Antibody Fv design against a Pseudonocardia HTH cro/C1-type domain-containing protein

The binder covered a mostly helical surface of this Pseudonocardia protein: a short loop and the helices around it, which present acidic, basic and hydrophobic side chains. All structures and binding outcomes here came from prediction, not from measurement.

Target sequence: MNLLRLRFTHPDNLTDSEILMAASDLRSDHYRLRPQDVARIVEAVRRRHDLTAREIATLTGYPLRTVFRILRQR

Starting Fv: VH: QVQLQQPGSELVRPGASVKLSCKASGYTLTGEVLHWVKQRPGQGLEWIGNIISLVNLINYNEKFKRKATLTVDTSSNTAYMELSSLTSEDSAVYFCTVTIRNYWGQGTSVTVSS VL: DVVMTQTPLSLPVSLGDQASISCRSSQSLEDEYGDTNLHWYLQKPGQSPKLLIYKVSNRASGVPDRFSGSGSGTDFTLKISRVEAEDLGVYFCSQRKDEPKTFGGGTKLEIK

Modelled complex:
């Protein structure tokens, strides 16, 4: 299932596995999510899977500095 | 009900390889972050790496990158760590864990003996 | 690597005593989003480690309130208000702020 088609679903309503898949799908430019939705996914992965910023950068394909910027603005 | 099952011990020769298993029951490993941890007698704990099989992500401690290989067989719900080119420094107890859930295997004691 | 230094290495106590264990990190464990990534584990004799306290002061499920954690930056403390026999074992602090994830050398809580 392409979890990005569920972008109108609040991350609190996604399973832990769906959050991982959503974060992994951010590698693809095909899905161009709003910045606030990207932030929700990154924050959910951090909290629900206890991944480091470096692990999140690898998972999402974002530069590490971008992951830090997303997490700090919250 | 949730368990991570590891064999109790393995006796192996220097220079050989060993593949340690970690079988989950009561839930599915695929969507979890599974870690491996080494404990030598009298020497605390060392993080080896983790694997997230759902998204094909593996992270290694650089110290173990050429020593350990992490895999998951989703059909059997079993994680594996292969340790290669064994030496006496590899004699330790090895734990698998889903640390965020506080699930831990009982550990496998590997003894590398000449 | 972030070095985690625990003191003491061995802590003999009588049942009912207070116990205090120190952990110092070589770098601040406060991350860029305001969390402090210092955790405590207990390994009872013959068992695997189990999470005891996460993010400095939060008790894991089922952990009695006689356990408390405190500290900030690089200096952290675990306290046990009244030691019971089930509390005996080796305590480890750990950090998950940066790679590789690292642990302190352990503090053995044992009967005097």
């Amino acid at each position: 299932m392409n979890l990005l088609r569920l972008r109108f679903t609040h991350p609190d309503n996604l399973t832990d596995s769906e959050i991982l898949m959503a974060a992994s799908d951010l590698r693809s430019d095909h899905y161009r999510l709003r910045p606030q939705d990207v932030a929700r996914i990154v924050e959910a992965v951090r909290r629900r899977h206890d991944l480091t910023a470096r692990e999140i950068a690898t998972l999402t394909g974002y530069p590490l500095r971008t992951v830090f910027r997303i997490l700090r603005q919250r | 009900q949730v368990q991570l099952q590891q064999p109790g011990s393995e006796l192996v020769r220097p220079g050989a390889s060993v593949k340690l298993s970690c079988k989950a029951s009561g839930y599915t490993l695929t969507g979890e972050v599974l870690h491996w941890v080494k404990q030598r007698p009298g020497q605390g704990l060392e993080w080896i790496g983790n694997i997230i099989s759902l998204v094909n992500l593996i992270n290694y401690n650089e110290k173990f990158k050429r020593k350990a290989t992490l895999t998951v067989d989703t059909s059997s719900n079993t994680a594996y760590m292969e340790l290669s080119s064994l030496t006496s420094e590899d004699s330790a107890v090895y734990f698998c864990t889903v640390t965020i859930r506080n699930y831990w295997g009982q550990g496998t004691s590997v003894t590398v003996s000449s | 690597d972030v070095v985690m230094t625990q003191t003491p290495l061995s802590l003999p106590v009588s049942l009912g005593d207070q116990a205090s264990i120190s952990c110092r990190s070589s770098q601040s464990l406060e991350d860029e989003y305001g969390d402090t990534n210092l955790h405590w584990y207990l390994q009872k004799p013959g068992q695997s480690p189990k999470l005891l306290i996460y993010k400095v002061s939060n008790r894991a499920s089922g952990v009695p309130d006689r356990f408390s954690g405190s500290g900030s930056g690089t200096d952290f403390t675990l306290k046990i208000s009244r030691v019971e026999a089930e509390d005996l074992g080796v305590y480890f602090c750990s950090q998950r702020k940066d790679e590789p994830k690292t642990f302190g050398g352990g503090t053995k809580l044992e009967i005097k």

H: and L: mark the binder's heavy and light chains, each numbered sequentially; residues without a prefix belong to the target. At the start, CDR-H2 lay against L20, M21, L51 and L59, CDR-L3 faced D50, R54 and E55, and CDR-L1 reached R46, F68, L71 and R72. Each step was compared with the parent sequence, the best design up to that point.

Step 1. The predicted effect of L:K101R, in CDR-L3, was an improvement in binding. The lysine had formed a salt bridge with E55. Arginine kept it, added another with D50 and hydrogen-bonded to the D50 backbone, probably because its broad guanidinium group can serve several acceptors at once. H:H35 also gained a bond to that backbone, although CDR-H2 lost some packing on L20. This variant became the parent sequence.

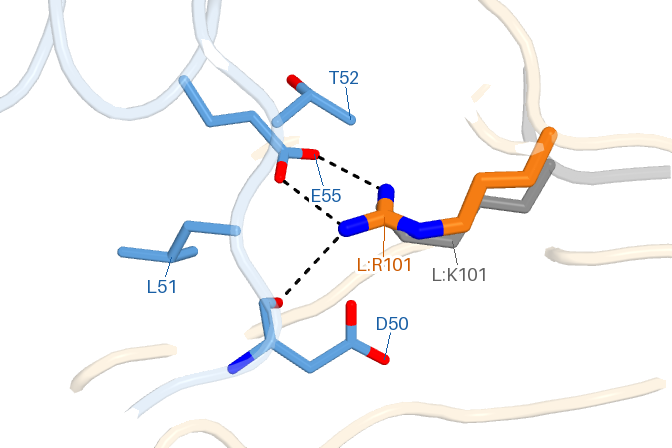
L:K101R near D50 and E55, with the old side chain gray, the new one orange and target residues blue. Each close-up shows one of several predicted models, with close polar atoms joined by dashes; the text counts only contacts that most of the models share.

Step 2. With H:I52D, H:V55H, H:L57I and L:D98Q, the binder was expected to grip far more loosely than the parent sequence. No reliable pose emerged. The three CDR-H2 residues had covered L20, M21, S24, L51, T58 and L59, while L:D98 had only grazed R54. Placing aspartate against two leucines was a plausible cost, though it was not tested alone.

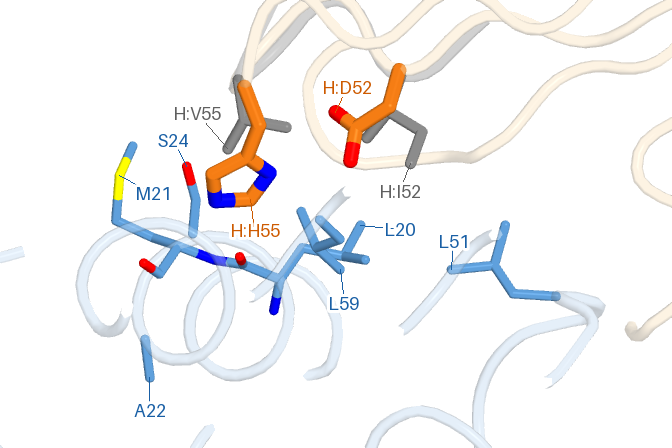
H:V55H and H:I52D near L20, M21, S24 and L51, with the variant laid onto the earlier pose.

Step 3. H:G31K with H:T99S was computed to be unfavorable for binding. CDR-H1 position 31 brushed S17, L20 and H49 with either residue, and serine kept the CDR-H3 threonine's hydrogen bond to D50. Such similar contacts did not explain the decline.

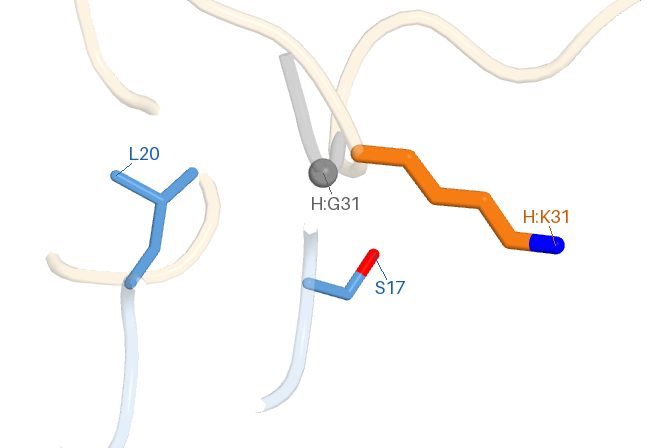
H:G31K beside S17 and L20.

Step 4. The modelled effect of H:G31S, H:V33M, H:V55H and L:K55Q was a reduction in binding. H:H55 traded packing on M21 and S24 for a hydrogen bond to S24, and H:M33 kept L51 but lost H49. H:S31 made only light contact, and L:Q55 removed a positive charge near R46. H:H35 also lost its hold on D50, and these losses may have outweighed the gains.

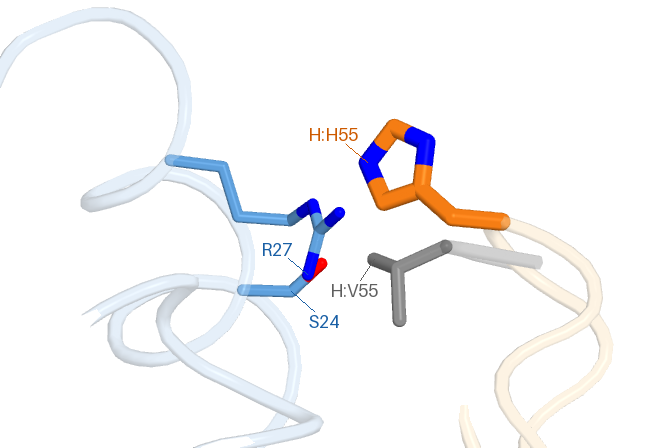
H:V55H near S24 and R27, with the old binder laid onto the new pose.

Step 5. Once H:E32L, H:H35V, H:I52F and H:R101S were made, the predicted grip was much weaker. The complex could not be placed with confidence. The substitutions removed an acid near D16, but also the histidine that bonded to the D50 backbone and the CDR-H3 arginine that bound D16 and the R48 backbone. Phenylalanine may also have crowded L20 and L51.

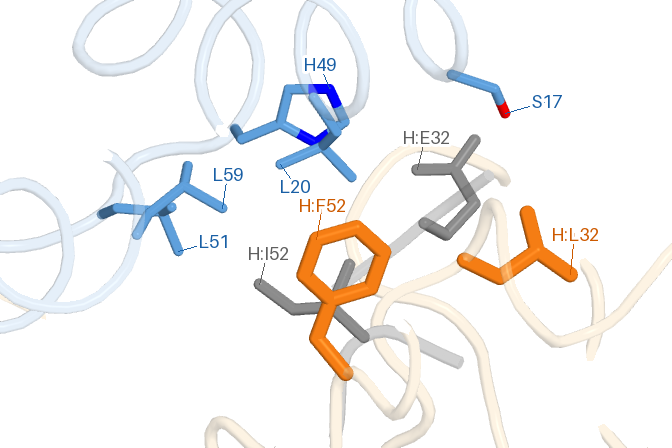
H:I52F and H:E32L near L20, H49 and L51.

Step 6. H:I100H with L:R101Y was predicted to be strongly unfavorable. The model found no dependable pose. H:I100 had rested on H49, and L:R101 had bridged D50 and E55. Tyrosine has no positive charge to offer those acids, a likely liability, although the histidine may have contributed.

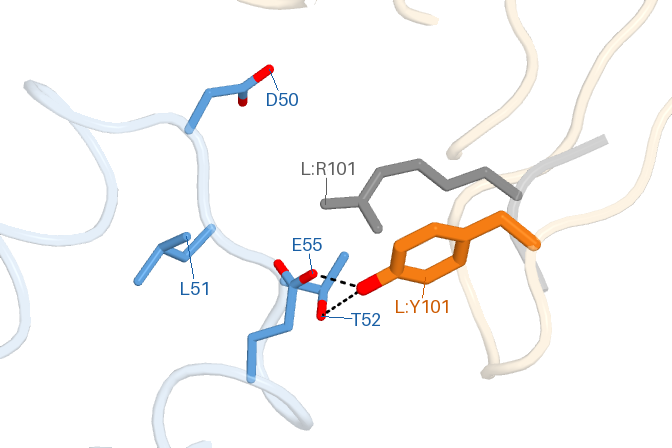
L:R101Y facing D50, T52 and E55.

Step 7. The computed effect of H:H35R, H:T99R, L:N37W and L:R96E was a large reduction in binding. H:R35 and H:R99 formed salt bridges with E55 and D50 respectively, and L:W37 packed against R46 and D50. However, L:E96 replaced a salt bridge to D50 with repulsion, and the links from H:N50 to E55 and H:R101 to D16 disappeared. New ion pairs apparently could not make up for disturbing the existing network.

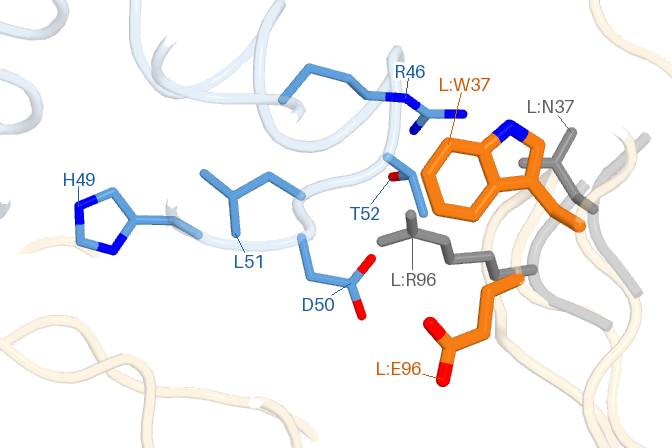
L:R96E and L:N37W near R46 and D50.

Step 8. With H:N50D and L:R101L, the binder was expected to hold far less tightly. Its position on the target became uncertain. H:N50 had hydrogen-bonded to E55, so the pair put an acid beside an acid while removing the arginine that bound both D50 and E55. Either change could have been costly.

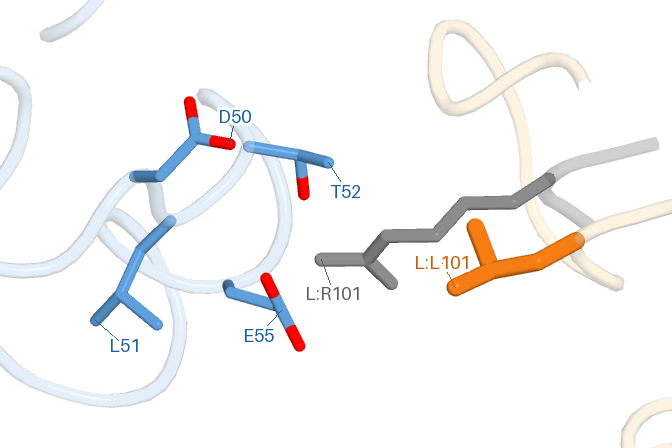
L:R101L facing D50, T52 and E55.

Step 9. H:G31L, H:E32H, L:E32L and L:Y33V together were modelled as highly unfavorable. No trustworthy pose resulted. The heavy-chain residues had sat near D16, and L:E32 had packed on F68. The L:Y33 ring had spanned R46, F68, L71 and R72, a surface that valine was probably too small to cover, though its share of the loss remained unknown.

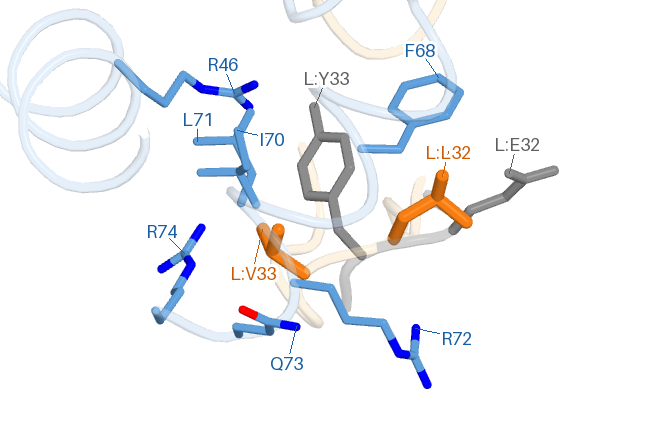
L:Y33V and L:E32L near R46, F68, L71 and R72, with the variant laid onto the earlier pose.

Step 10. The predicted effect of H:L54V with L:E99D was improved binding. In CDR-H2, valine packed on L20 and M21, where leucine had met S17 and M21. In CDR-L3, the shorter acid kept its hydrogen bond to T52 and gained a salt bridge with R54, while remaining close to E55. Either a more hydrophobic contact or the new ion pair could have helped, and both substitutions entered the parent sequence.

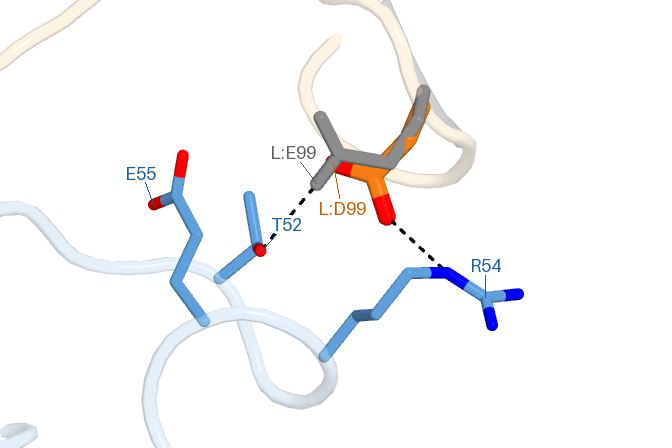
L:E99D among T52, R54 and E55.

Step 11. After L:D35E, the expected grip was about as tight as that of the parent sequence. The longer CDR-L1 acid turned a glancing contact with R46 into a salt bridge. Its benefit may have been offset by the cost of ordering a more flexible side chain. The aspartate was retained.

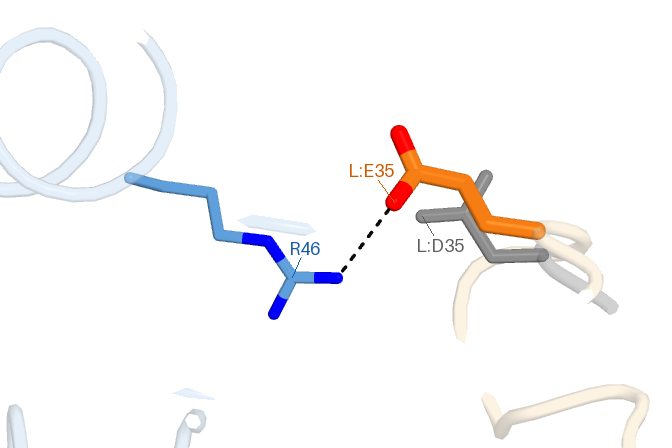
L:D35E beside R46.

Step 12. H:G31K, H:E32D, H:I100T and L:D31E together were computed to be favorable. H:D32 stayed near D16 but now hydrogen-bonded to H49 and packed against it, and H:T100 contacted D50 as well as H49. H:K31 and L:E31 touched the target only lightly. Elsewhere, hydrogen bonds formed from H:H35 to D50, from L:R96 to the L51 backbone and from the H:T30 backbone to S17. Closer polar pairing around the loop was a plausible cause, and H:G31K, also present in step 3, was evidently tolerable in this company. All four were carried forward.

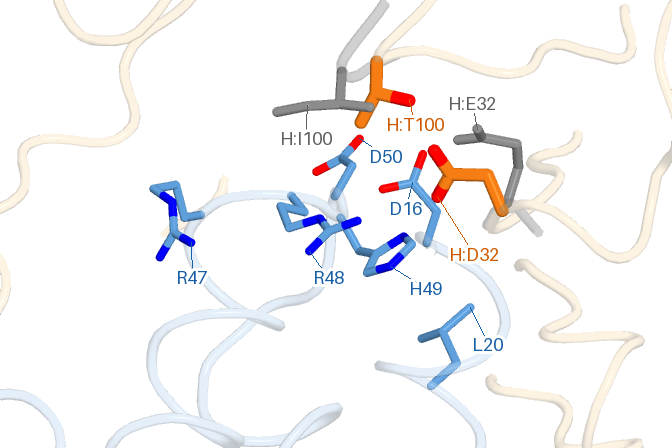
H:E32D and H:I100T near D16, H49 and D50.

Step 13. The modelled effect of L:E32S was neutral. Glutamate had packed on F68 and R72 and formed a salt bridge with R72; serine kept packing on R72 and hydrogen-bonded to it. Charge therefore seemed dispensable here. The parent sequence stood.

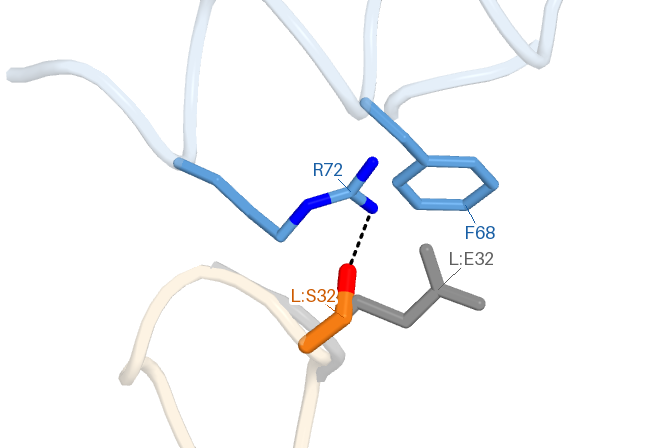
L:E32S near F68 and R72.

Step 14. With L:D98E, the binder was predicted to hold about as well as before. Neither acid made lasting contact with the target from this CDR-L3 position, which fitted the outcome. The substitution was not kept.

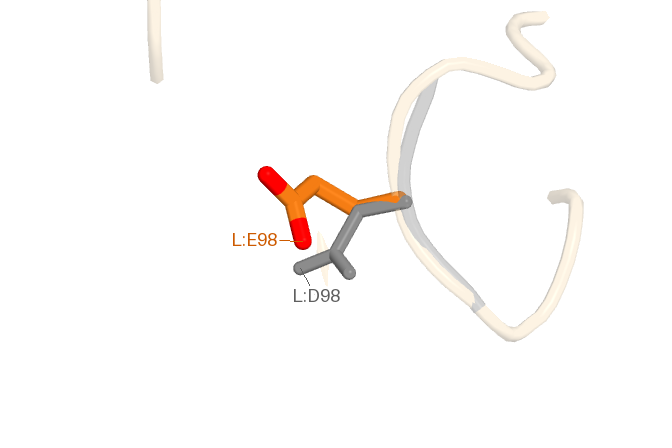
L:D98E, with no target residue close enough to be drawn.

Step 15. H:T30P, H:D32H, H:V33A and L:Y33F were computed to be unfavorable as a set. Phenylalanine preserved the tyrosine's packing, and H:H32 exchanged a hydrogen bond to H49 for one to D16. Proline lost the backbone bond to S17, alanine scarcely reached L51, and H:H35 lost contacts with D50. The contacts thus pointed toward CDR-H1, without singling out one substitution.

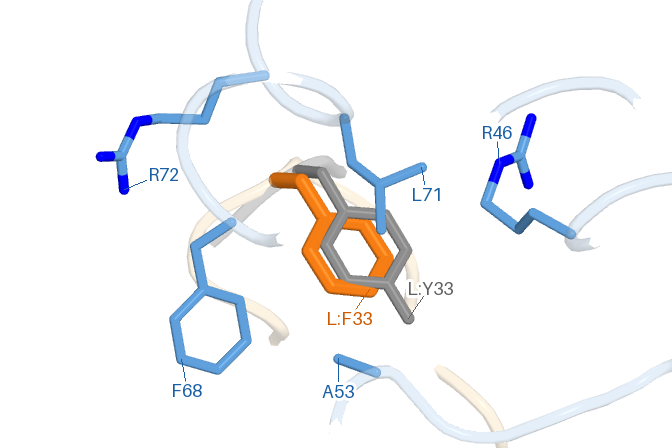
L:Y33F among R46, F68, L71 and R72.

Step 16. The predicted effect of H:I58V on binding was neutral. Neither side chain engaged the target steadily from this CDR-H2 position, so removing a methyl group probably mattered little. The isoleucine stayed.

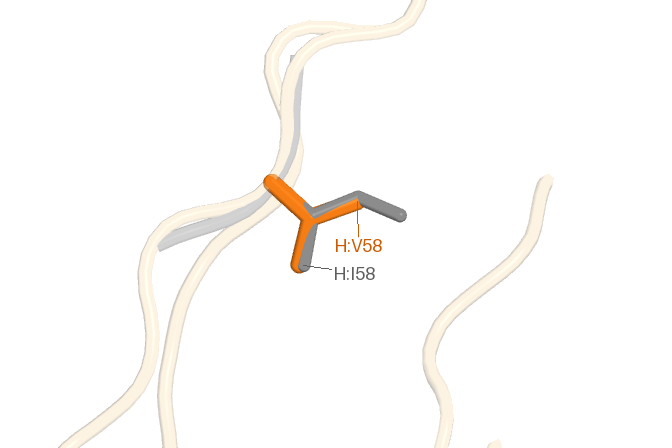
H:I58V, with no target residue within drawing range.

Step 17. Once H:H35M and H:N59D were made, the expected grip was far looser. Methionine lost the histidine's hydrogen bonds and packing on D50, while aspartate set a negative charge beside E55, where asparagine had packed. The bond from H:N50 to E55 and heavy-chain packing on L51 also vanished. New light-chain contacts with A53 and D50 apparently did not compensate.

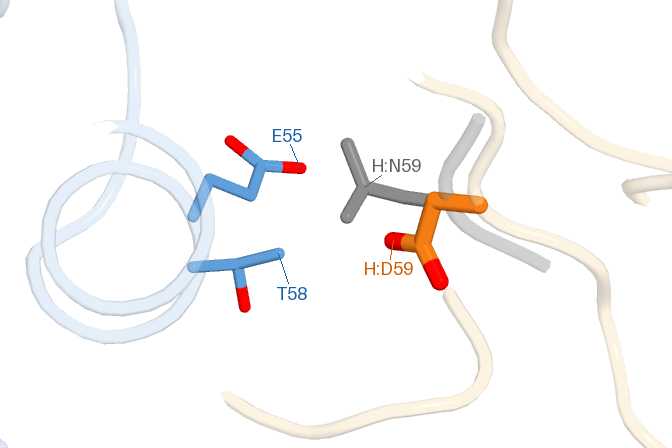
H:N59D near E55 and T58.

The best design was that of step 12, carrying H:G31K, H:E32D, H:L54V, H:I100T, L:D31E, L:E99D and L:K101R. It had a confidently modelled interface and was predicted to bind far better than the starting Fv.

Final Fv: VH: QVQLQQPGSELVRPGASVKLSCKASGYTLTKDVLHWVKQRPGQGLEWIGNIISVVNLINYNEKFKRKATLTVDTSSNTAYMELSSLTSEDSAVYFCTVTTRNYWGQGTSVTVSS VL: DVVMTQTPLSLPVSLGDQASISCRSSQSLEEEYGDTNLHWYLQKPGQSPKLLIYKVSNRASGVPDRFSGSGSGTDFTLKISRVEAEDLGVYFCSQRKDDPRTFGGGTKLEIK

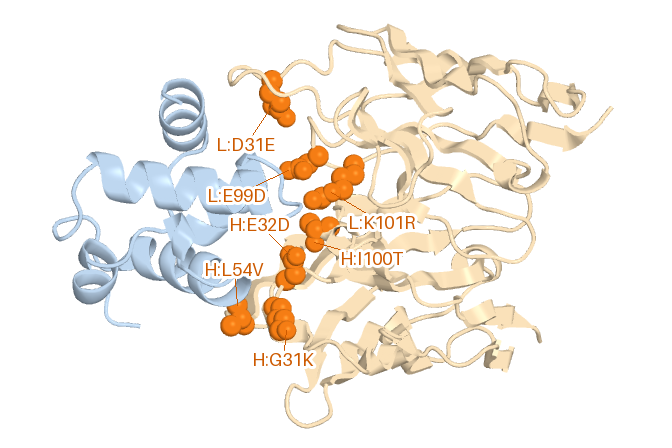
The final complex, with the target pale blue, the binder pale orange and side chains that differ from the start as orange spheres.

The predictions favored a binder centered on D50 and E55. Arginine at L:101, the only gain traced to a single substitution, bridged both, supported by L:R96 and the neutral hydrogen-bond donors H:H35, H:T99 and H:N50. Short polar residues at H:32 and H:100 suited H49, and aspartate at L:99 paired with R54. Around this center, the models favored aliphatic side chains at H:33, H:52, H:54, H:55 and H:57 over L20, M21, L51 and L59, and an aromatic ring at L:33 against R46, F68, L71 and R72.

The predictions disfavored variants that put acids at H:50, H:52, H:59 or L:96, replaced H:H35 or L:R101, or shrank L:Y33 to valine, although each of these came with other substitutions. The changes tried singly at L:32, L:35, L:98 and H:58 left predicted binding about the same.